Biochemist: A single arginine sits among the valines and methionine on the strands of this site. The target is a heavy-metal-associated domain-containing protein from Aquimarina, and the binder is a 122-residue nanobody.

The target sequence is: MKNVIRIIILLILFSCNHIKKEKRVLIQKKGDAVMVVNIPKAACKKCQRIIEEGLQNESGVQQSILDLHTKRLSVVYTPEETSSEILGTTIEKLAKQIPCK

The starting nanobody is: QVQLQESGGGLVQPGGSLRLSCAASGFTGPTVAESWVRQAPGEGREWVSRIEWDDGSTYYADSVKGRFTIARDNVKNTLYLLMDSLKSDDTAVYYCARVVYYPRFDMEVEYWGQGTQVTVSS

Backbone model:
């Protein structure tokens, strides 16, 4: 009985998958910078798309990855073309536009 | 413009030691914490260690506990990672990071440096 319960508990722990781990990795070329911001409301792929596509439209953004599991938005950018202040303003605007709760 | 510049990486044999340094400049907002993050080839970035700005509390990932030490020199505005008993699994680019609170945006923003390569090979 206890061994069956332990197996069931282990299977439940493996089956308690919510959002899958983000498989994309950051690629930072020489001269580029990275900033990371928590977006607590970013719970769904629609929110991910809005924020990532909005940032991809910004000059100097090389890559943006919003990890739905951790709620962390990572932005690789070129400091000669943009700045963390400009991107912070854009992120703030995009975060107000997401429908997730 | 904010800058974080890592140094001290290199090639080392298993069991060896390295000391990484990170010089910070251009930060004007209140600092919350500093940390080290690493990225092995083809993998995501893995948190390694953190030091709190307020009280100096330190934290480590399980994979490095007992082998790595994070330290800060406030006079030099420099963050260190002392790495002992290095293993092949420690091979990665190591980035220092600084978390700053921006009251204007009500956000914590984490900045990463350029990275320094650490290679542990036999």
């Amino acid at each position: 009985m206890k061994n069956v319960i332990r197996i069931i508990i282990l299977l439940i722990l493996f089956s308690c998958n919510h959002i899958k781990k983000e498989k994309r990795v950051l690629i930072q070329k020489k001269g580029d910078a990275v900033m990371v911001v928590n977006i607590p409301k970013a719970a769904c792929k629609k929110c991910q798309r809005i924020i990532e596509e909005g940032l991809q439209n910004e000059s100097g953004v090389q890559q943006s990855i919003l990890d739905l599991h951790t709620k962390r938005l990572s932005v690789v950018y070129t400091p000669e073309e943009t700045s963390s202040e400009i991107l912070g303003t854009t992120i703030e605007k995009l975060a107000k536009q997401i429908p997730c709760k | 413009q904010v800058q974080l510049q890592e140094s001290g990486g290199g090639l080392v044999q298993p069991g060896g030691s390295l000391r990484l340094s990170c010089a910070a400049s251009g930060f004007t907002g209140p600092t919350v914490a500093e940390s080290w993050v690493r990225q092995a080839p083809g993998e995501g970035r893995e948190w390694v260690s953190r030091i709190e700005w307020d009280d100096g509390s330190t934290y480590y990932a399980d994979s490095v506990k007992g082998r790595f030490t994070i330290a800060r020199d406030n006079v030099k505005n420099t963050l260190y990672l002392l790495m002992d008993s290095l293993k092949s699994d420690d091979t990665a680019v190591y980035y220092c990071a600084r978390v700053v609170y921006y009251p204007r945006f009500d956000m914590e923003v984490e900045y990463w440096g350029q990275g320094t390569q650490v290679t542990v090979s036999s």

How do they meet?

Structural biologist: The structures are predicted, and every verdict on binding is computed from them rather than measured. Numbering runs sequentially along each chain, without an antibody scheme. The binder's CDR3 and neighbouring framework lie along the target strand V34 to V37, near that arginine, R72. CDR3 also reaches the helical surface from S84 to E92.

Biochemist: Round one is E110->L. In CDR3, E110 shares a backbone hydrogen bond with target V36, rests against it, and forms a salt bridge with R72. Is affinity likely to rise or fall?

Structural biologist: It is predicted to fall sharply, and no reliable pose emerges. Leucine could suit a valine neighbour, but it cannot pair with arginine's charge. The starting design remains the current lead.

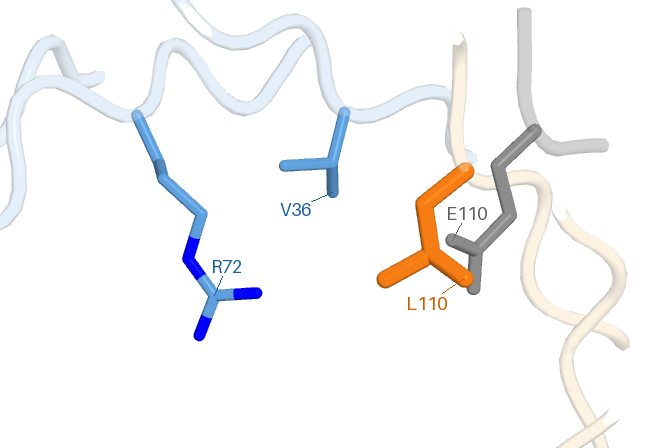
Binder change E110->L, with the old side chain gray, the new one orange, and target V36 and R72 blue. Only one of the repeated predictions is pictured each time, with dashes for its possible hydrogen bonds; the text follows the consensus of the predictions, so the two can differ.

Biochemist: E110->Q puts an amide beside target V36 and R72. Keep, cut, or indifferent?

Structural biologist: Cut; predicted binding is far worse. The backbone bond to V36 survives, and binder Q114 gains packing against target G31, but the salt bridge and V36 packing disappear. Glutamine has nearly glutamate's shape, so the missing charge is the likely cause.

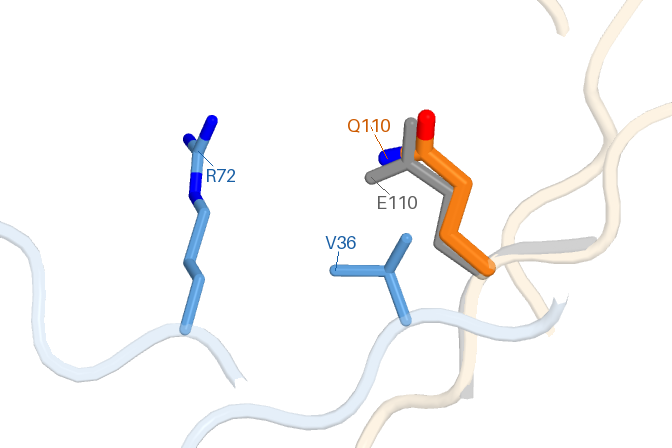
E110->Q beside target V36 and R72.

Biochemist: Does E110->W, at that same contact, strengthen the hold?

Structural biologist: No, modelled binding gets much weaker, with no dependable placement. The indole is uncharged and may also crowd the paired backbones.

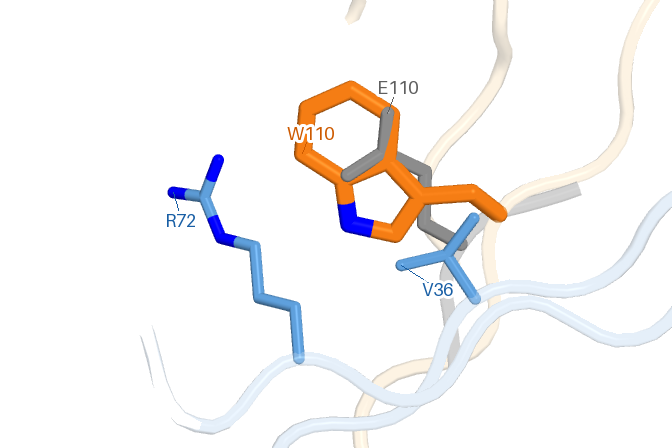
E110->W with target V36 and R72.

Biochemist: Would E110->F, offering target V36 a smaller ring, gain or lose affinity?

Structural biologist: A large loss is expected. The pose is too uncertain to read contacts from, but phenylalanine cannot supply the salt bridge either.

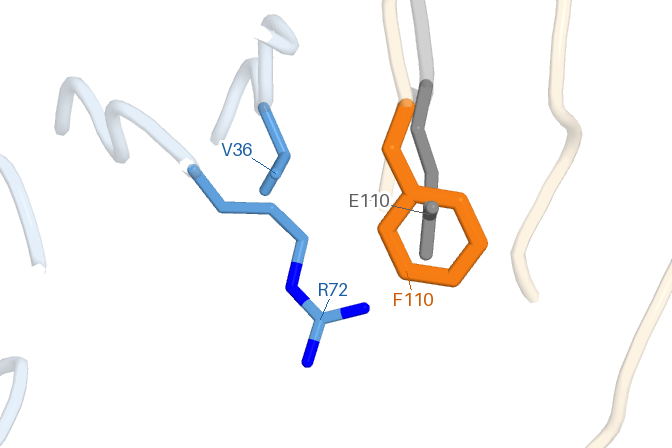
E110->F near target V36 and R72.

Biochemist: What's your call on E110->I, a branched aliphatic residue facing that valine and arginine?

Structural biologist: Cut; computed binding worsens greatly, and no convincing complex forms. Isoleucine generally favors strands, but that apparently cannot compensate for losing the carboxylate.

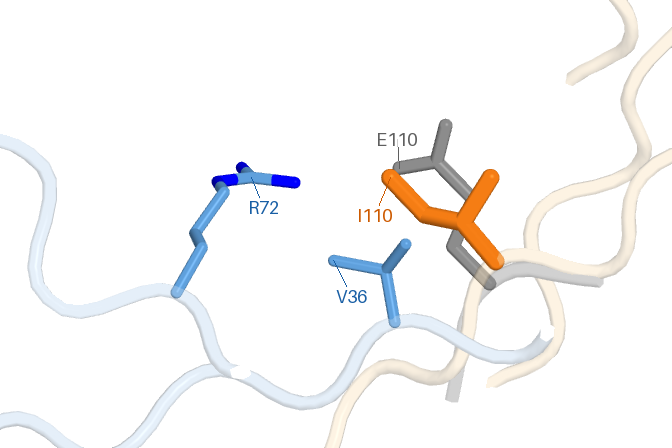
E110->I alongside target V36 and R72.

Biochemist: Next door in CDR3, V109 nestles against target M35 and V37. Does V109->A tighten the grip?

Structural biologist: No, it is predicted to weaken binding. Alanine still touches M35 but loses V37. Valine's two methyl groups probably let it span both hydrophobic side chains, which project from the same face of the strand.

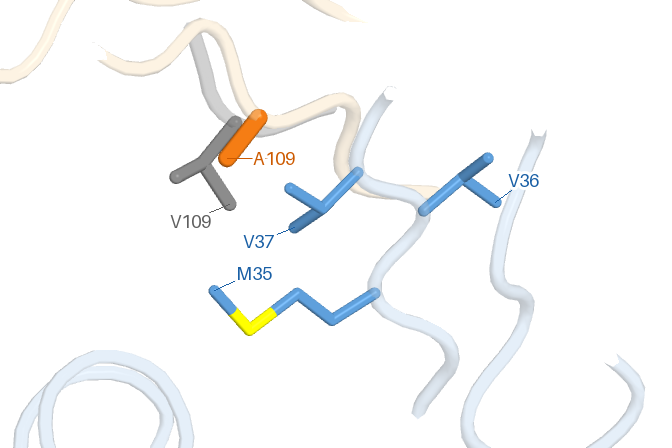
V109->A with target M35, V36 and V37.

Biochemist: D54, in CDR2, makes no stable contact with the target. Which way does affinity go with D54->S?

Structural biologist: Probably neither way; predicted affinity holds. Serine makes no stable contact either, so the charge removed seems too remote to matter.

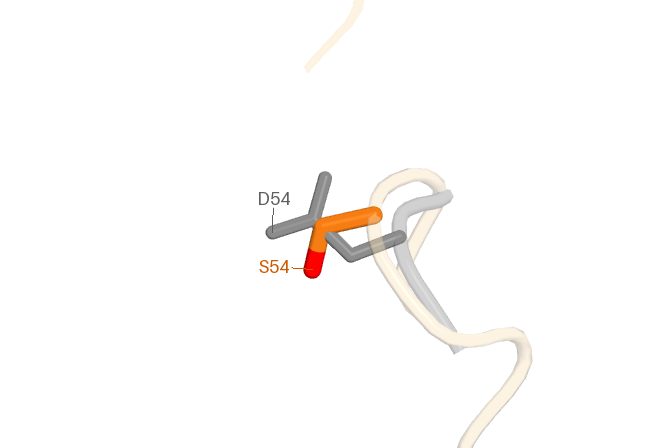
D54->S, with no target residue close enough to draw.

Biochemist: A33, in CDR1, also lacks a lasting target contact. Keep or cut A33->S?

Structural biologist: Indifferent; computed binding is essentially flat. The added hydroxyl finds no partner on the target. Neither serine change is carried forward.

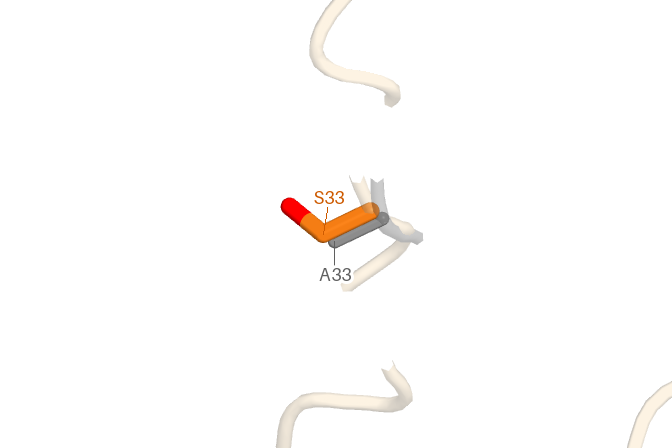
A33->S, with no target residue within drawing range.

Biochemist: E110->A trims the side chain that meets target V36 and R72 to a methyl. Is a gain or a loss likely?

Structural biologist: A heavy predicted loss, without a trustworthy pose. Alanine should crowd nothing, so excess bulk alone seems unable to explain the results here.

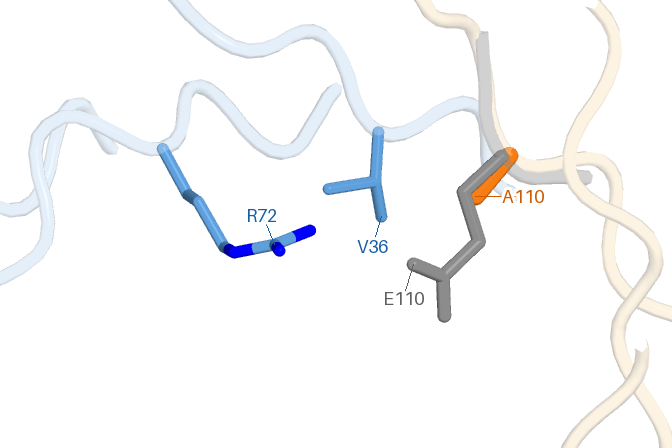
E110->A beside target V36 and R72.

Biochemist: M107, in CDR3, only grazes target V37 and G88. Does M107->T strengthen binding?

Structural biologist: No, predicted binding stays roughly where it was. Threonine brushes target V37 and N38. Binder Y111 gains packing with target M35 but loses its hydrogen bond to S84. Binder Q114 settles against target G31, while binder F105 leaves target T89. These shifts may cancel out, and methionine stays.

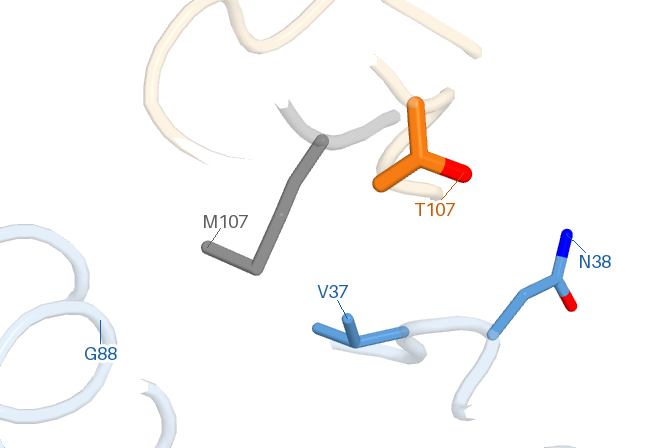
M107->T with target V37, N38 and G88.

Biochemist: Give me a call on E110->V, which swaps target R72's partner for a valine beside V36.

Structural biologist: Cut; binding is expected to be far poorer, and the binder cannot be placed with confidence. As with isoleucine, a strand-friendly shape seems no substitute for charge.

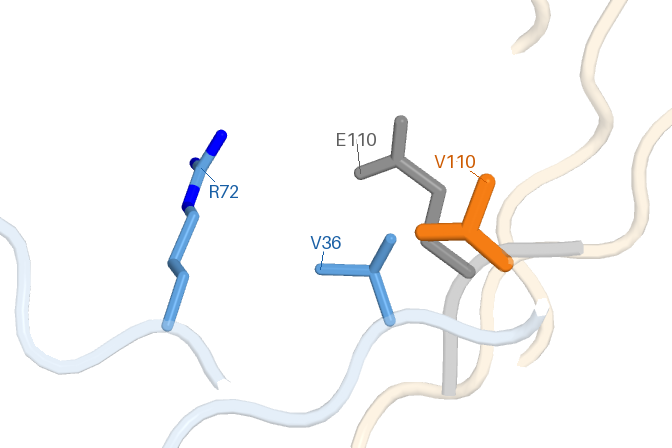
E110->V near target V36 and R72.

Biochemist: F105, in CDR3, lies against G88, T89 and E92 on the target helix. Does F105->N improve the hold?

Structural biologist: No, modelled binding is about level. Asparagine gives up the packing and hydrogen-bonds to E92, plausibly an even trade on this partly polar surface. The current lead is still the starting design.

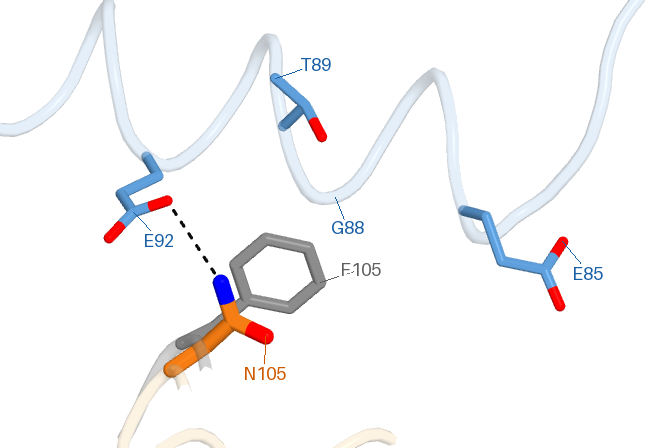
F105->N with target E85, G88, T89 and E92.

Biochemist: E108, in CDR3, makes only glancing contact with target V36, V37 and N38. Should E108->L gain or lose affinity?

Structural biologist: It is predicted to gain, and becomes the current lead. Leucine merely skims V36 and V37, so direct contacts don't explain the improvement. One possibility is that it avoids holding an unpaired charge near a hydrophobic strand.

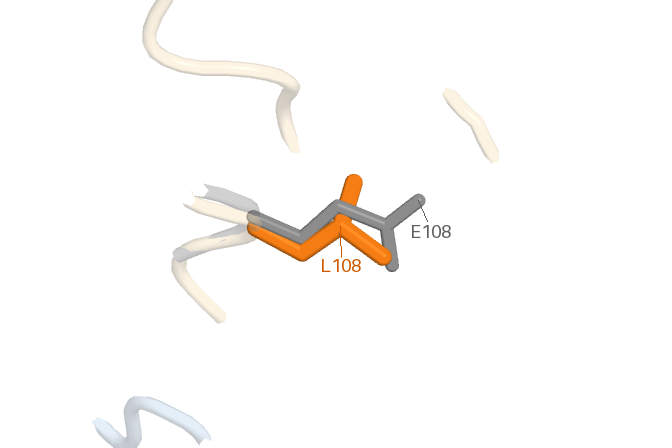
Close-up of binder change E108->L.

Biochemist: With L108 in place, binder M107 rests against target V37. Is M107->Q a keep, a cut, or indifferent?

Structural biologist: Cut; computed binding worsens. Glutamine hydrogen-bonds to the backbone of target N38 but loses the V37 packing, which may be worth more. Threonine's earlier tolerance comes in a design where methionine hardly makes that contact, so it has less to lose.

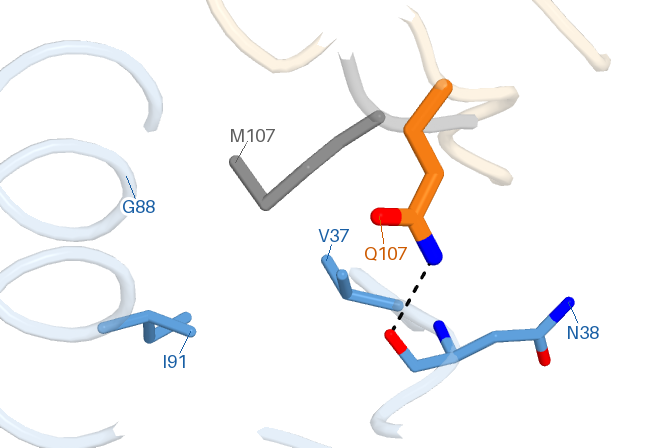
M107->Q with target V37, N38, G88 and I91.

Biochemist: In the current lead, E110 has its backbone bond to target V36 and its salt bridge to R72. Does E110->Y strengthen binding?

Structural biologist: No, predicted binding is much weaker, with no credible pose. Tyrosine's hydroxyl can hydrogen-bond, but presumably cannot stand in for a negative charge.

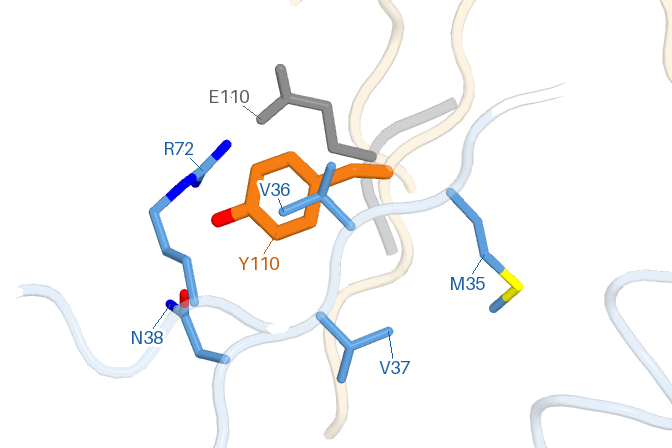
E110->Y laid onto the earlier design's pose, with target M35, V36, V37, N38 and R72.

Biochemist: Y102, in CDR3, leans on target E85. Is Y102->F likely to raise or lower affinity?

Structural biologist: Predicted affinity rises, and the current lead now carries E108->L + Y102->F. The ring packs against both S84 and E85. Without a hydroxyl to keep solvated, it may sit more snugly on the helix.

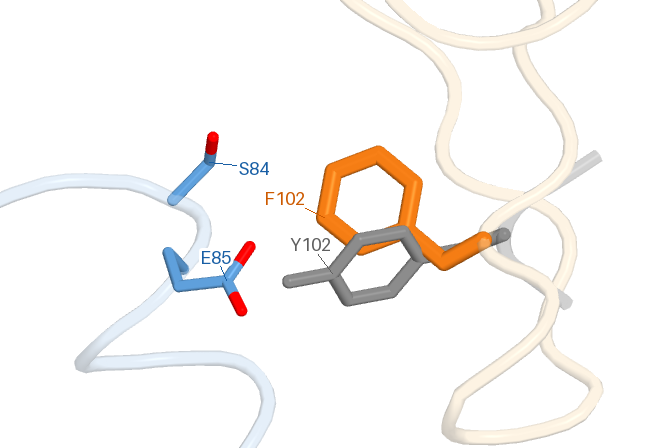
Y102->F beside target S84 and E85.

Biochemist: F102->D replaces that ring on target S84 and E85 with a short acid. Your call?

Structural biologist: Cut; modelled binding drops steeply. Aspartate makes no lasting target contact, probably because it lacks the ring's surface and is repelled by E85. Binder M107 loses its packing with target G88, and binder Y111 its hydrogen bond to target S84. New packing by binder Y95 and Y111, on target Q28 and M35 respectively, doesn't appear to compensate.

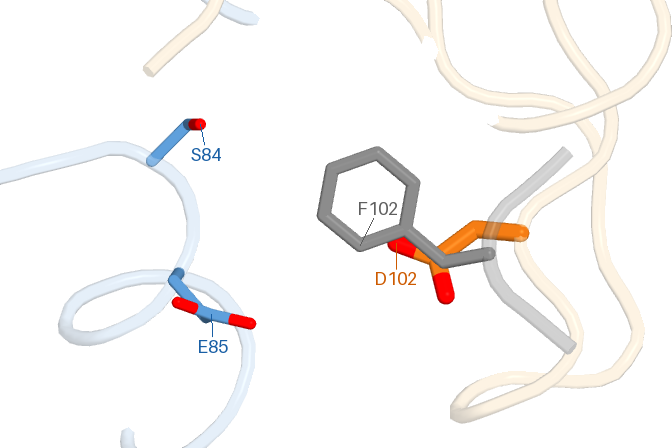
F102->D with target S84 and E85.

Biochemist: In the current lead, with F102 and L108, E110 bonds to target V36's backbone, packs against it and pairs with R72. Does E110->Y strengthen the hold in this setting?

Structural biologist: No, it is predicted to be far weaker. The pose shifts, with tyrosine touching target V34 and V36 and making its backbone bond to V34. Binder R104 gains a salt bridge to target E92, while binder F105 and M107 meet target E85 and M35 respectively. However, binder V109 loses target V37, and binder Y111 loses target S84 altogether. The R72 pairing may therefore help keep the strands in register.

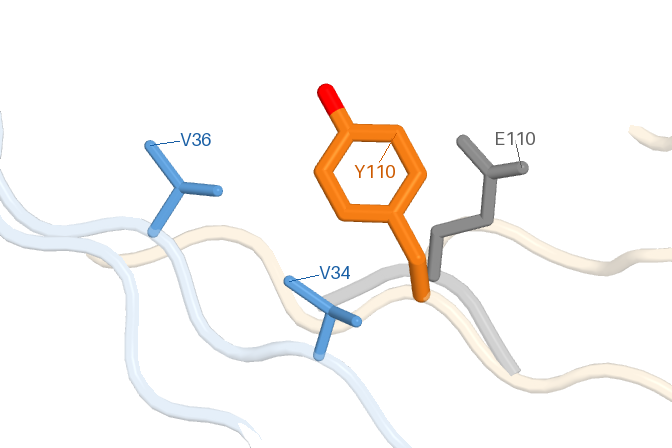
E110->Y with the old binder laid onto the new pose, showing target V34 and V36.

Biochemist: Which design comes out best overall?

Structural biologist: The one carrying E108->L + Y102->F. It is predicted to bind far better than the start, and its interface is modelled with confidence.

Its sequence is: QVQLQESGGGLVQPGGSLRLSCAASGFTGPTVAESWVRQAPGEGREWVSRIEWDDGSTYYADSVKGRFTIARDNVKNTLYLLMDSLKSDDTAVYYCARVVYFPRFDMLVEYWGQGTQVTVSS

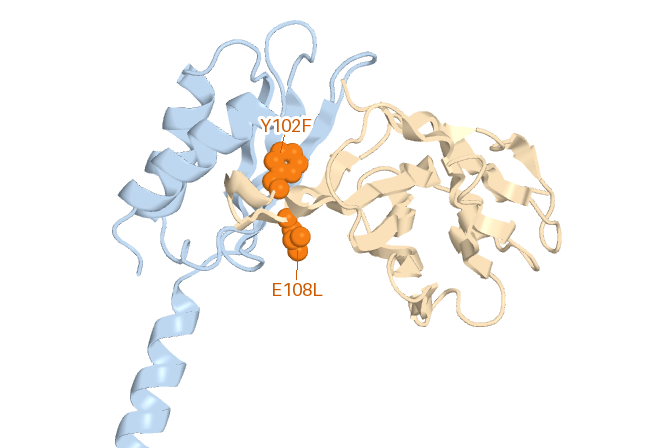
The whole final complex, with the target pale blue, the binder pale orange, and the changed side chains F102 and L108 as orange spheres.

Biochemist: So what does this target want from a binder?

Structural biologist: Above all, the predictions favor glutamate at binder position 110, pairing with target R72 while its backbone bonds to V36. Beside it, they favor valine at 109 to span target M35 and V37, and leucine over glutamate at 108. With that leucine present, methionine does better than glutamine at 107. Against target S84 and E85, phenylalanine is the best of the residues tried at 102.

Other modelled contacts go untested. Binder W112 packs against target L26, V34 and V36 and bonds to V34's backbone. Binder Y111 hydrogen-bonds to target S84, and binder R104 pairs with target E85. Framework R45, G113 and Q114 hold the target loop at Q28, G31 and D32.

Binder position 105 accepts either phenylalanine's packing or asparagine's hydrogen bond, and serine at 33 or 54 makes little difference. The predictions argue against shrinking 109 to alanine, placing an acid at 102 beside target E85, or giving up the charge at 110, even for a side chain of nearly the same shape.